# Side-chain swaps in a minibinder for a pyridoxamine 5'-phosphate oxidase family protein

Our target is a pyridoxamine 5'-phosphate oxidase family protein from Propionibacteriaceae.

Target sequence: MAIPRDDFVRYVTDHPLGVVSTHDAERGPEAALLTLAPLPDGDVLFDTQVSSRKAHNLAADPRVALVIGTTEESSIQVEGTAAFPADAAEQRAWAAAYEARFPDSQAADAAFTIVRVHPHWLRHYIVGDTIHEGPVDWA

Starting minibinder: MSFEEHIVEYAVEKYGMDPDNGALVKVMVKHGAENYPEVDLDDQEEMVETAKIVVDEAFAELSK

Predicted starting complex, target first:
Amino acid sequence: MAIPRDDFVRYVTDHPLGVVSTHDAERGPEAALLTLAPLPDGDVLFDTQVSSRKAHNLAADPRVALVIGTTEESSIQVEGTAAFPADAAEQRAWAAAYEARFPDSQAADAAFTIVRVHPHWLRHYIVGDTIHEGPVDWA
Amino acid sequence: MSFEEHIVEYAVEKYGMDPDNGALVKVMVKHGAENYPEVDLDDQEEMVETAKIVVDEAFAELSK
């Protein structure tokens, strides 16, 4: 069973550094360390330059993995699907949500895009506790 | 190289930071401006050492 949505959102809020893994058909998996901001529905946002390898990778293959909050005691692994904003209004809305957590990010700048990750599988590891993993079932 | 460029270079080299992530760069630059406003940007050695401190402190805070 995946952890509750509110617990996941709180975890990402408290542990904003994560590794994003994307895939290229020729180069294979690629990973990058960056900042994440959660949405109340459990989706996760990050910004990246439109020219980045990860932006190109996700445009061609939206499957994405995250590792969030690799602390001494816990981490969350995510399997999800990435989306880009459908239009400028959606980009501004997602950028505003990201900027609420990272006010100086300038995520609405035309050089950047906001990627929205929709989780469909989670694994929450806590030292000394039962592993909580499984498909997301938040409604 | 500028103070910001040294911050980015060190963060990439030591922590593997994604330089395409604008938010993290801005977090570190703001930390430096707020906590080390007296850094002599014409003193290359002082500027580089301060950039390293700024990056280390920002990552420690974000990794709590």
């Amino acid at each position: 069973m995946a952890i509750p949505r509110d617990d996941f959102v709180r975890y990402v809020t408290d542990h904003p550094l994560g590794v994003v893994s994307t895939h290229d058909a020729e180069r294979g998996p690629e990973a990058a360390l960056l900042t994440l901001a959660p949405l109340p529905d459990g989706d996760v946002l990050f910004d990246t330059q439109v020219s980045s390898r990860k932006a190109h990778n996700l445009a061609a293959d939206p499957r994405v993995a995250l590792v969030i909050g690799t602390t001494e005691e816990s981490s969350i692994q995510v399997e999800g699907t990435a989306a880009f904003p459908a239009d400028a209004a959606e980009q501004r809305a997602w950028a505003a949500a990201y900027e609420a957590r990272f006010p100086d990010s300038q995520a609405a700048d035309a050089a950047f895009t906001i990627v929205r990750v929709h989780p469909h599988w989670l694994r929450h590891y806590i030292v000394g506790d039962t592993i909580h993993e499984g498909p997301v079932d938040w409604a | 190289m500028s103070f910001e460029e040294h911050i980015v270079e060190y963060a990439v080299e030591k922590y593997g930071m994604d330089p395409d992530n604008g938010a993290l760069v801005k977090v570190m630059v703001k930390h430096g401006a707020e906590n080390y406003p007296e850094v002599d940007l014409d003193d290359q050695e002082e500027m580089v050492e301060t950039a390293k401190i700024v990056v280390d402190e920002a990552f420690a805070e974000l990794s709590k």

None of these binders has been made or tested; structures and binding outcomes alike are computed.

## K26->L + L62->I

We begin with two swaps. K26, in the binder's second helix, rests against target D104 and Q106, while L62, in its third, meets target L17. The short version: likely much worse binding. No reliable pose emerges and either swap could be responsible, so we keep the starting design.

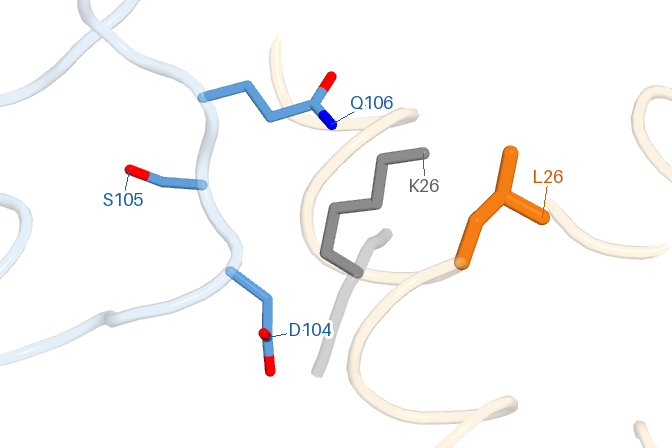
K26->L overlaid on the earlier pose, with the old side chain gray, the new one orange, and target D104, S105 and Q106 blue. The close-ups each come from a single predicted structure, whose polar contacts are dashed; a bond that most other predictions lack is treated as absent in the text.

## D20->N + L24->D

Binder loop residue D20 touches target Q49 and S52 and forms a salt bridge with K54. In the second helix, L24 contacts target L17 and T35. Against the target, this variant is predicted to perform worse than the best design so far. Its pose is uncertain, but a charge may be unwelcome where leucine made hydrophobic contact.

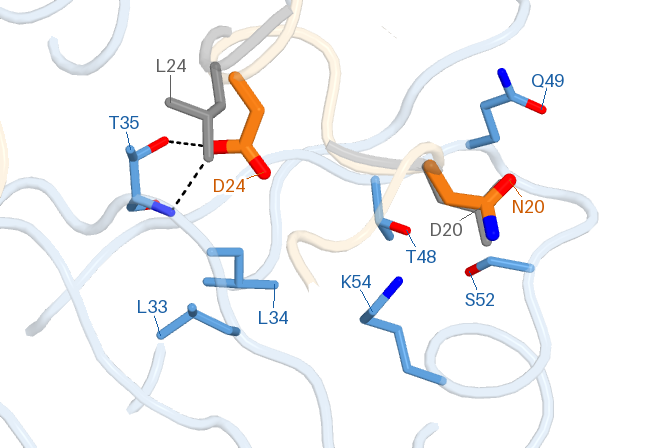
D20->N + L24->D near target L34, T35, Q49, S52 and K54.

## A23->G + F59->I

A23, in the second helix, nestles against target Y98, F102 and S105; F59, in the third, leans on target L17. Predicted binding with these swaps improves greatly, and we carry both forward. G23 makes a backbone hydrogen bond to target D47, I59 keeps the L17 contact, and binder G16 gains a backbone bond with target L33. Smaller side chains may let the main chain settle closer.

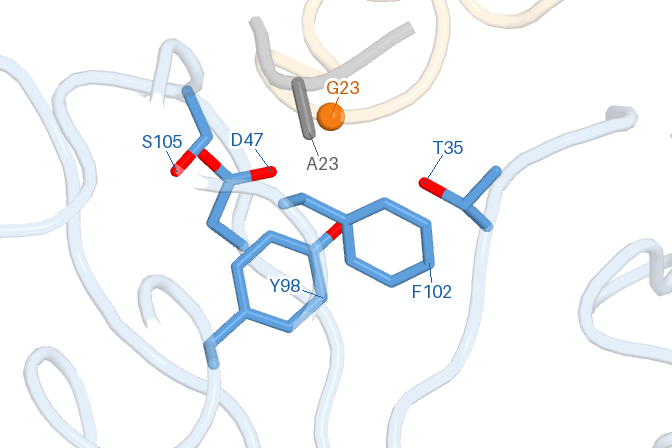
A23->G among target T35, D47, Y98, F102 and S105.

## N21->M

Now take loop residue N21, which lies against target L34 and hydrogen-bonds to T35, D47 and Y98. If we put methionine here, the binder is expected to bind far less strongly. M21 touches target L34 and T35 but makes none of those bonds, probably leaving polar groups without partners.

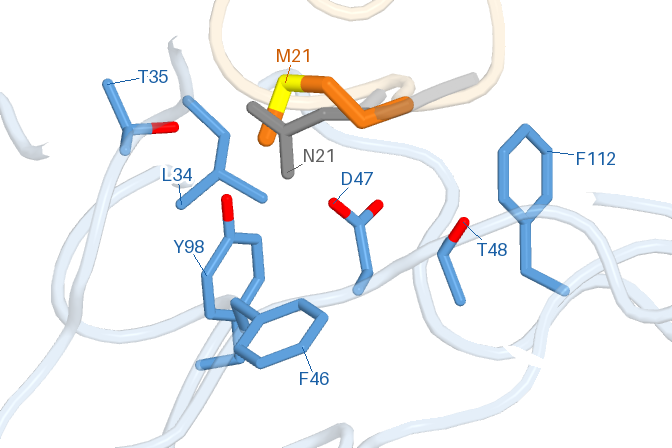
N21->M beside target L34, T35, D47 and Y98.

## Y15->E + K30->P

Y15, in the first helix, only grazes target L33, while K30, in the second, forms a salt bridge with target D104. According to the prediction, this pair makes the binder much worse at holding the target. We have no dependable pose. Proline may disrupt the helix, though we cannot separate its effect from the glutamate's.

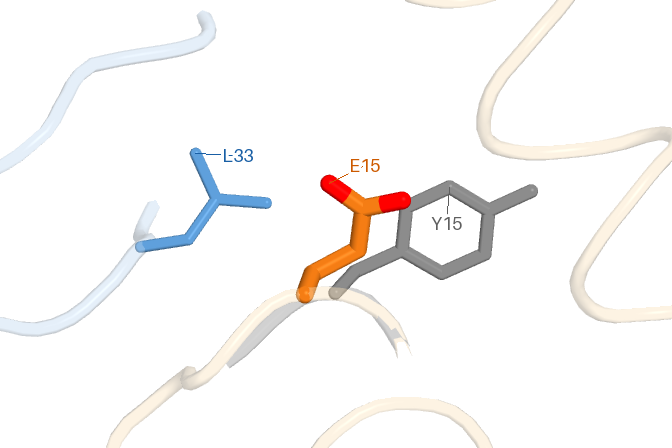
Y15->E overlaid on the earlier pose, near target L33.

## Y15->H + K30->A

Here the same positions, beside target L33 and D104, receive histidine and alanine. In short, binding is likely worse. H15 still brushes L33, and A30 has no lasting target contact. The cost could come from losing the salt bridge or from replacing the tyrosine.

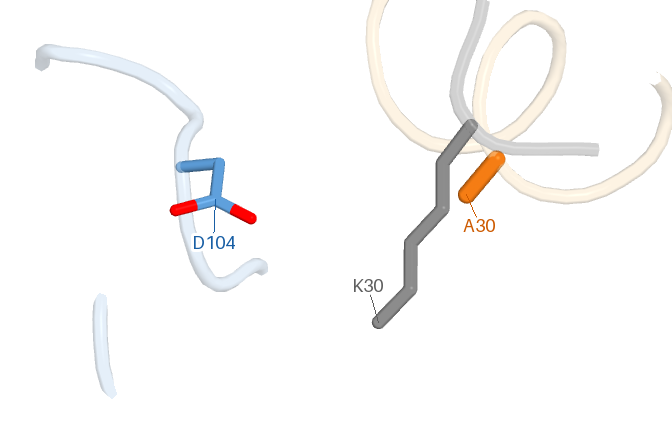
K30->A opposite target D104.

## G23->Y + K26->H

In the second helix, G23 bonds through its backbone to target D47, and K26 lies against target D104 and S105. This variant performs worse in the prediction than the best design so far. Y23 reaches target T35, Y98, F102, D104 and S105, and H26 retains D104. But binder N21 and L24 lose hydrogen bonds to target Y98 and T35 respectively, so the ring may be crowding its neighbours.

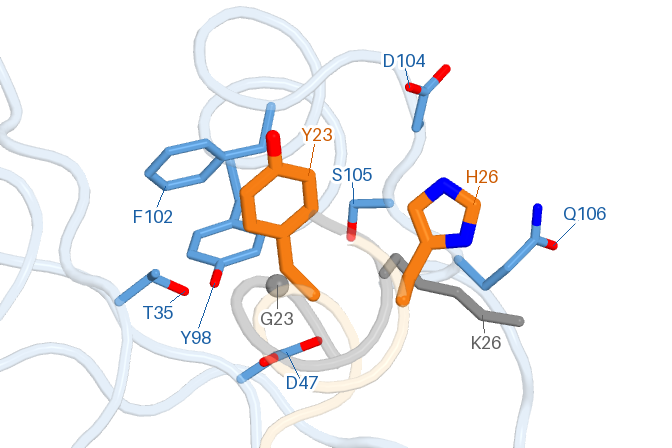
G23->Y + K26->H with target T35, D47, Y98, F102, D104 and S105.

## D18->E

Loop residue D18 touches target A32, pairs backbones with L33 and forms a salt bridge with K54. With glutamate, modelled binding worsens. All those contacts survive the longer side chain, so they don't explain the drop.

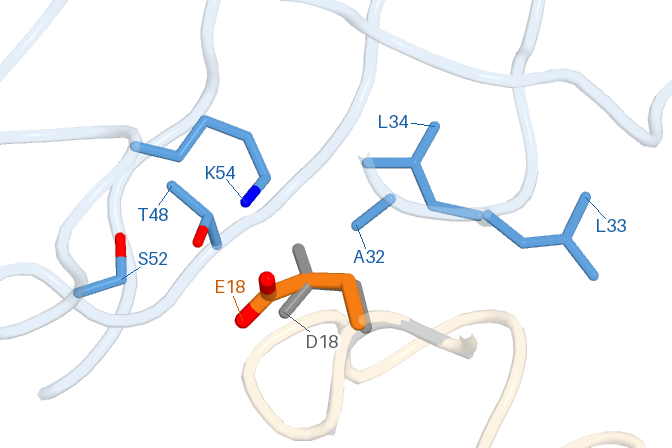
D18->E near target A32, L33 and K54.

## M17->A

Next door in the loop, M17 makes only glancing contact with target L33. If we trim it to alanine, the binder is expected to bind far more strongly, so this swap stays. A17 still just skims L33, and binder K30 now also rests against target D104, while binder K64 loses a backbone bond to target H15. That hardly explains the gain; perhaps the loop sits more easily without methionine's bulk.

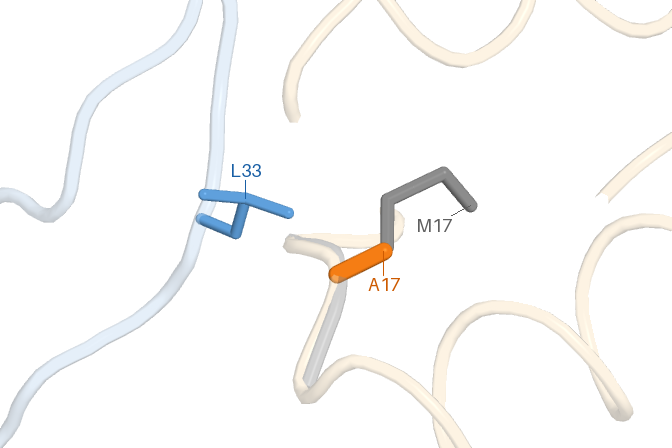
M17->A beside target L33.

## D20->A + K30->S

Binder D20 contacts target Q49 and S52, and binder K30 has its salt bridge to target D104. According to the prediction, these swaps leave the binder about as good at holding the target, and we don't adopt them. A20 keeps the backbone bond to Q49, while S30 makes no steady contact. The salt bridge appears dispensable here.

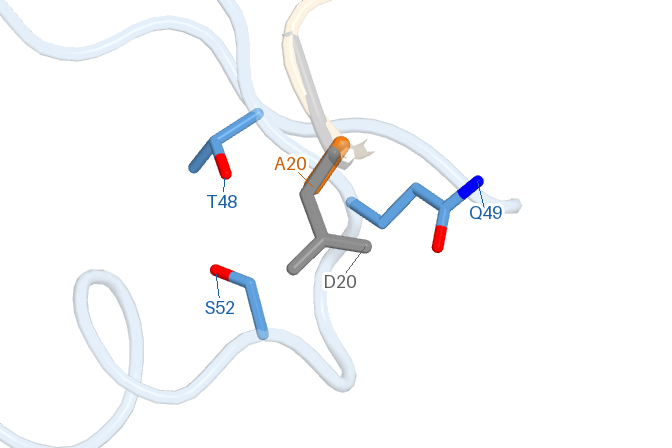
D20->A beside target T48, Q49 and S52.

## I59->F

What if I59, resting on target L17, returns to phenylalanine? The short answer: likely worse binding. The ring reaches target L17 and L33, but binder G16 loses its bond to L33, and binder L24 loses contact with target L17 and L34. Isoleucine seems to fit better, which suggests it contributed to the earlier paired gain.

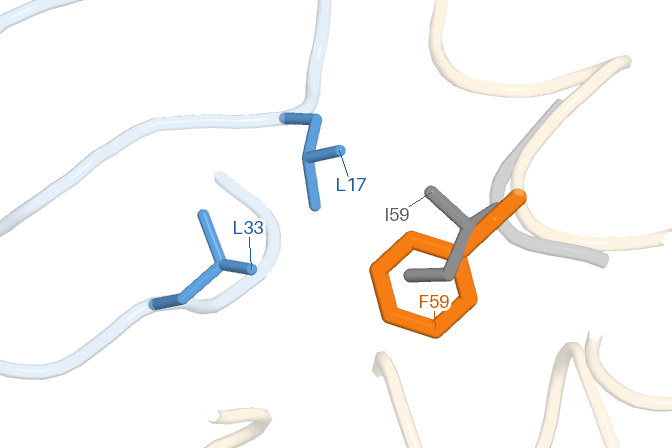
I59->F near target L17 and L33.

## A17->V + N21->Y

Back in the loop, A17 skims target L33, and N21 hydrogen-bonds to target T35, D47 and Y98. This variant is predicted to perform far worse than the best design so far. V17 remains marginal, and Y21 merely brushes target T48, Q49 and F112. Tyrosine is probably too large for asparagine's niche, though valine may share the blame.

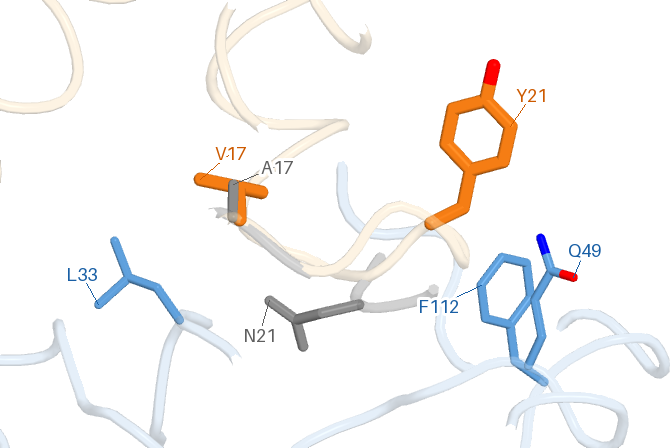
A17->V + N21->Y near target L33, Q49 and F112, with the old binder overlaid on the new pose.

## I59->F + S63->R

Both sit in the third helix, I59 against target L17 and S63 lightly touching target L17 and T71. Computed binding with this pair worsens. R63 only grazes L17, while F59 again reaches target L33 and binder G16 again loses its backbone bond, echoing phenylalanine alone.

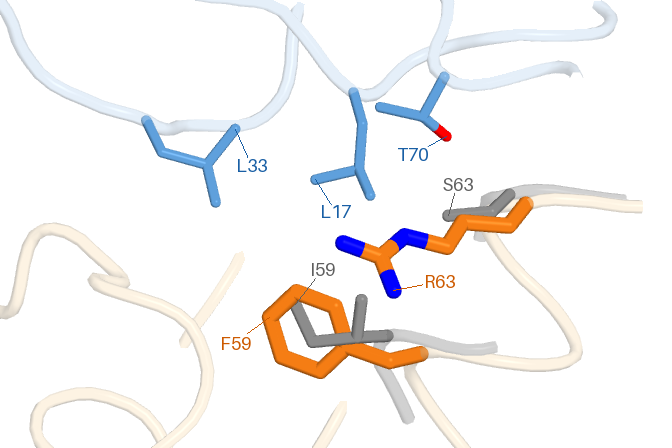
I59->F + S63->R near target L17, L33 and T70.

## D20->S

D20 pairs backbones with target Q49 and also touches S52. If we swap in serine, the binder is expected to bind about as strongly, so aspartate stays. S20 loses S52 but keeps Q49, suggesting that the main chain does the work here.

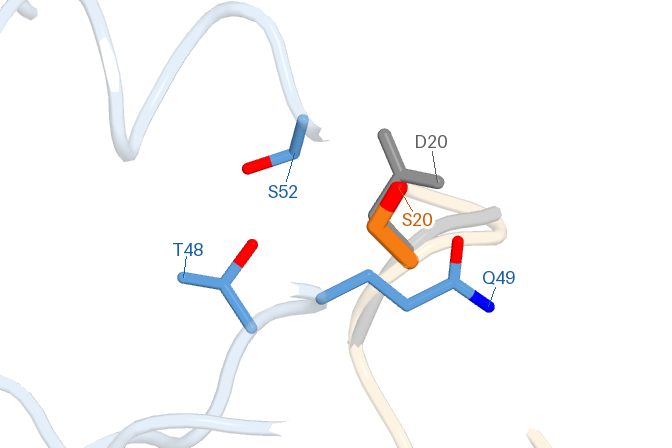
D20->S alongside target T48, Q49 and S52.

## N21->S + E38->D

N21 bonds to target T35, D47 and Y98, whereas E38, in another binder loop, has no stable target contact. The prediction leaves the binder roughly no better or worse at holding the target, and neither swap is kept. D38 stays uninvolved, and S21 retains target L34 and a hydrogen bond to T35. A small polar residue may suffice without the full network.

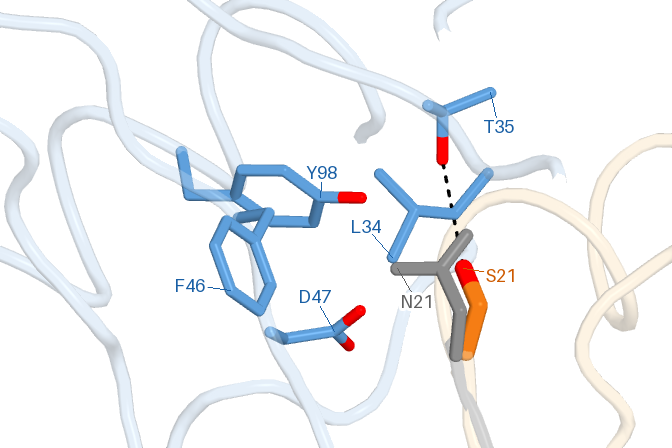
N21->S among target L34, T35, D47 and Y98.

## K26->G

This design removes the second-helix lysine lying against target D104 and S105. The short version: likely better binding, and we carry it forward. G26 scarcely reaches D104, so new contacts don't account for the gain. Shedding bulk may ease the helix's approach.

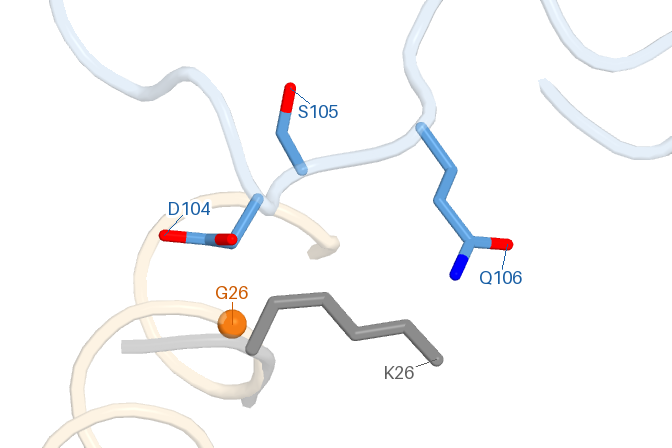
K26->G opposite target D104, S105 and Q106.

## L24->D

L24, in the same helix, fits against target L17, L34 and T35. The aspartate variant is predicted to perform far worse than the best design so far, so leucine stays. D24 keeps a backbone bond to T35 but loses the packing, presumably because a short, charged side chain suits this greasy patch poorly.

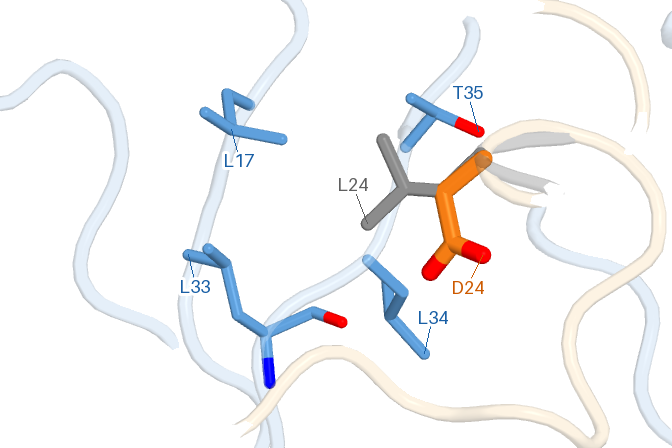
L24->D among target L17, L33, L34 and T35.

## M17->A + A23->G + K26->G + F59->I

These swaps give the best design of the series, with a confidently modelled interface and far better predicted binding than the start.

Final sequence: MSFEEHIVEYAVEKYGADPDNGGLVGVMVKHGAENYPEVDLDDQEEMVETAKIVVDEAIAELSK

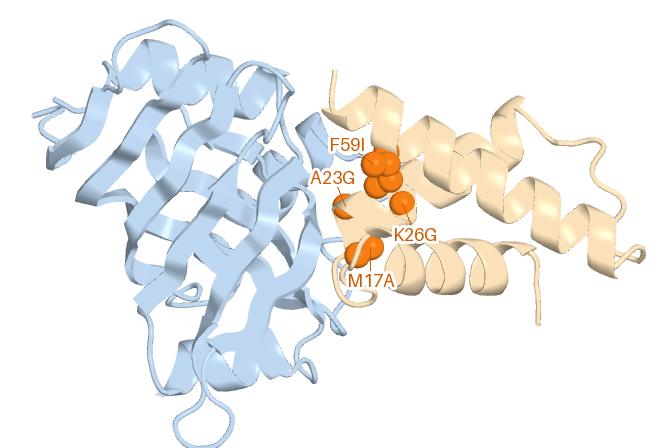
The final complex, target pale blue and binder pale orange, with side chains that differ from the start as orange spheres.

So what does this target want? The predictions favor a close-fitting binder loop, with G16 and D18 pairing backbones with target L33, and D20 with target Q49. They prefer aspartate to glutamate at binder position 18, facing target K54, while position 20 tolerates alanine or serine. Position 21 suits a small hydrogen-bonding residue, asparagine or serine, beside target T35.

They also favor aliphatic side chains against target L17, supplied by binder L24, I59 and L62, and small residues at 17, 26 and probably 23, although 23 and 62 are never changed alone. Binder V27 meets target F102, and the salt bridge from binder K30 to target D104 looks optional.

The things to avoid, by these predictions, are a negative charge at 24, bulk at 17 or 21, phenylalanine at 59, and possibly a ring at 23 or proline in the second helix.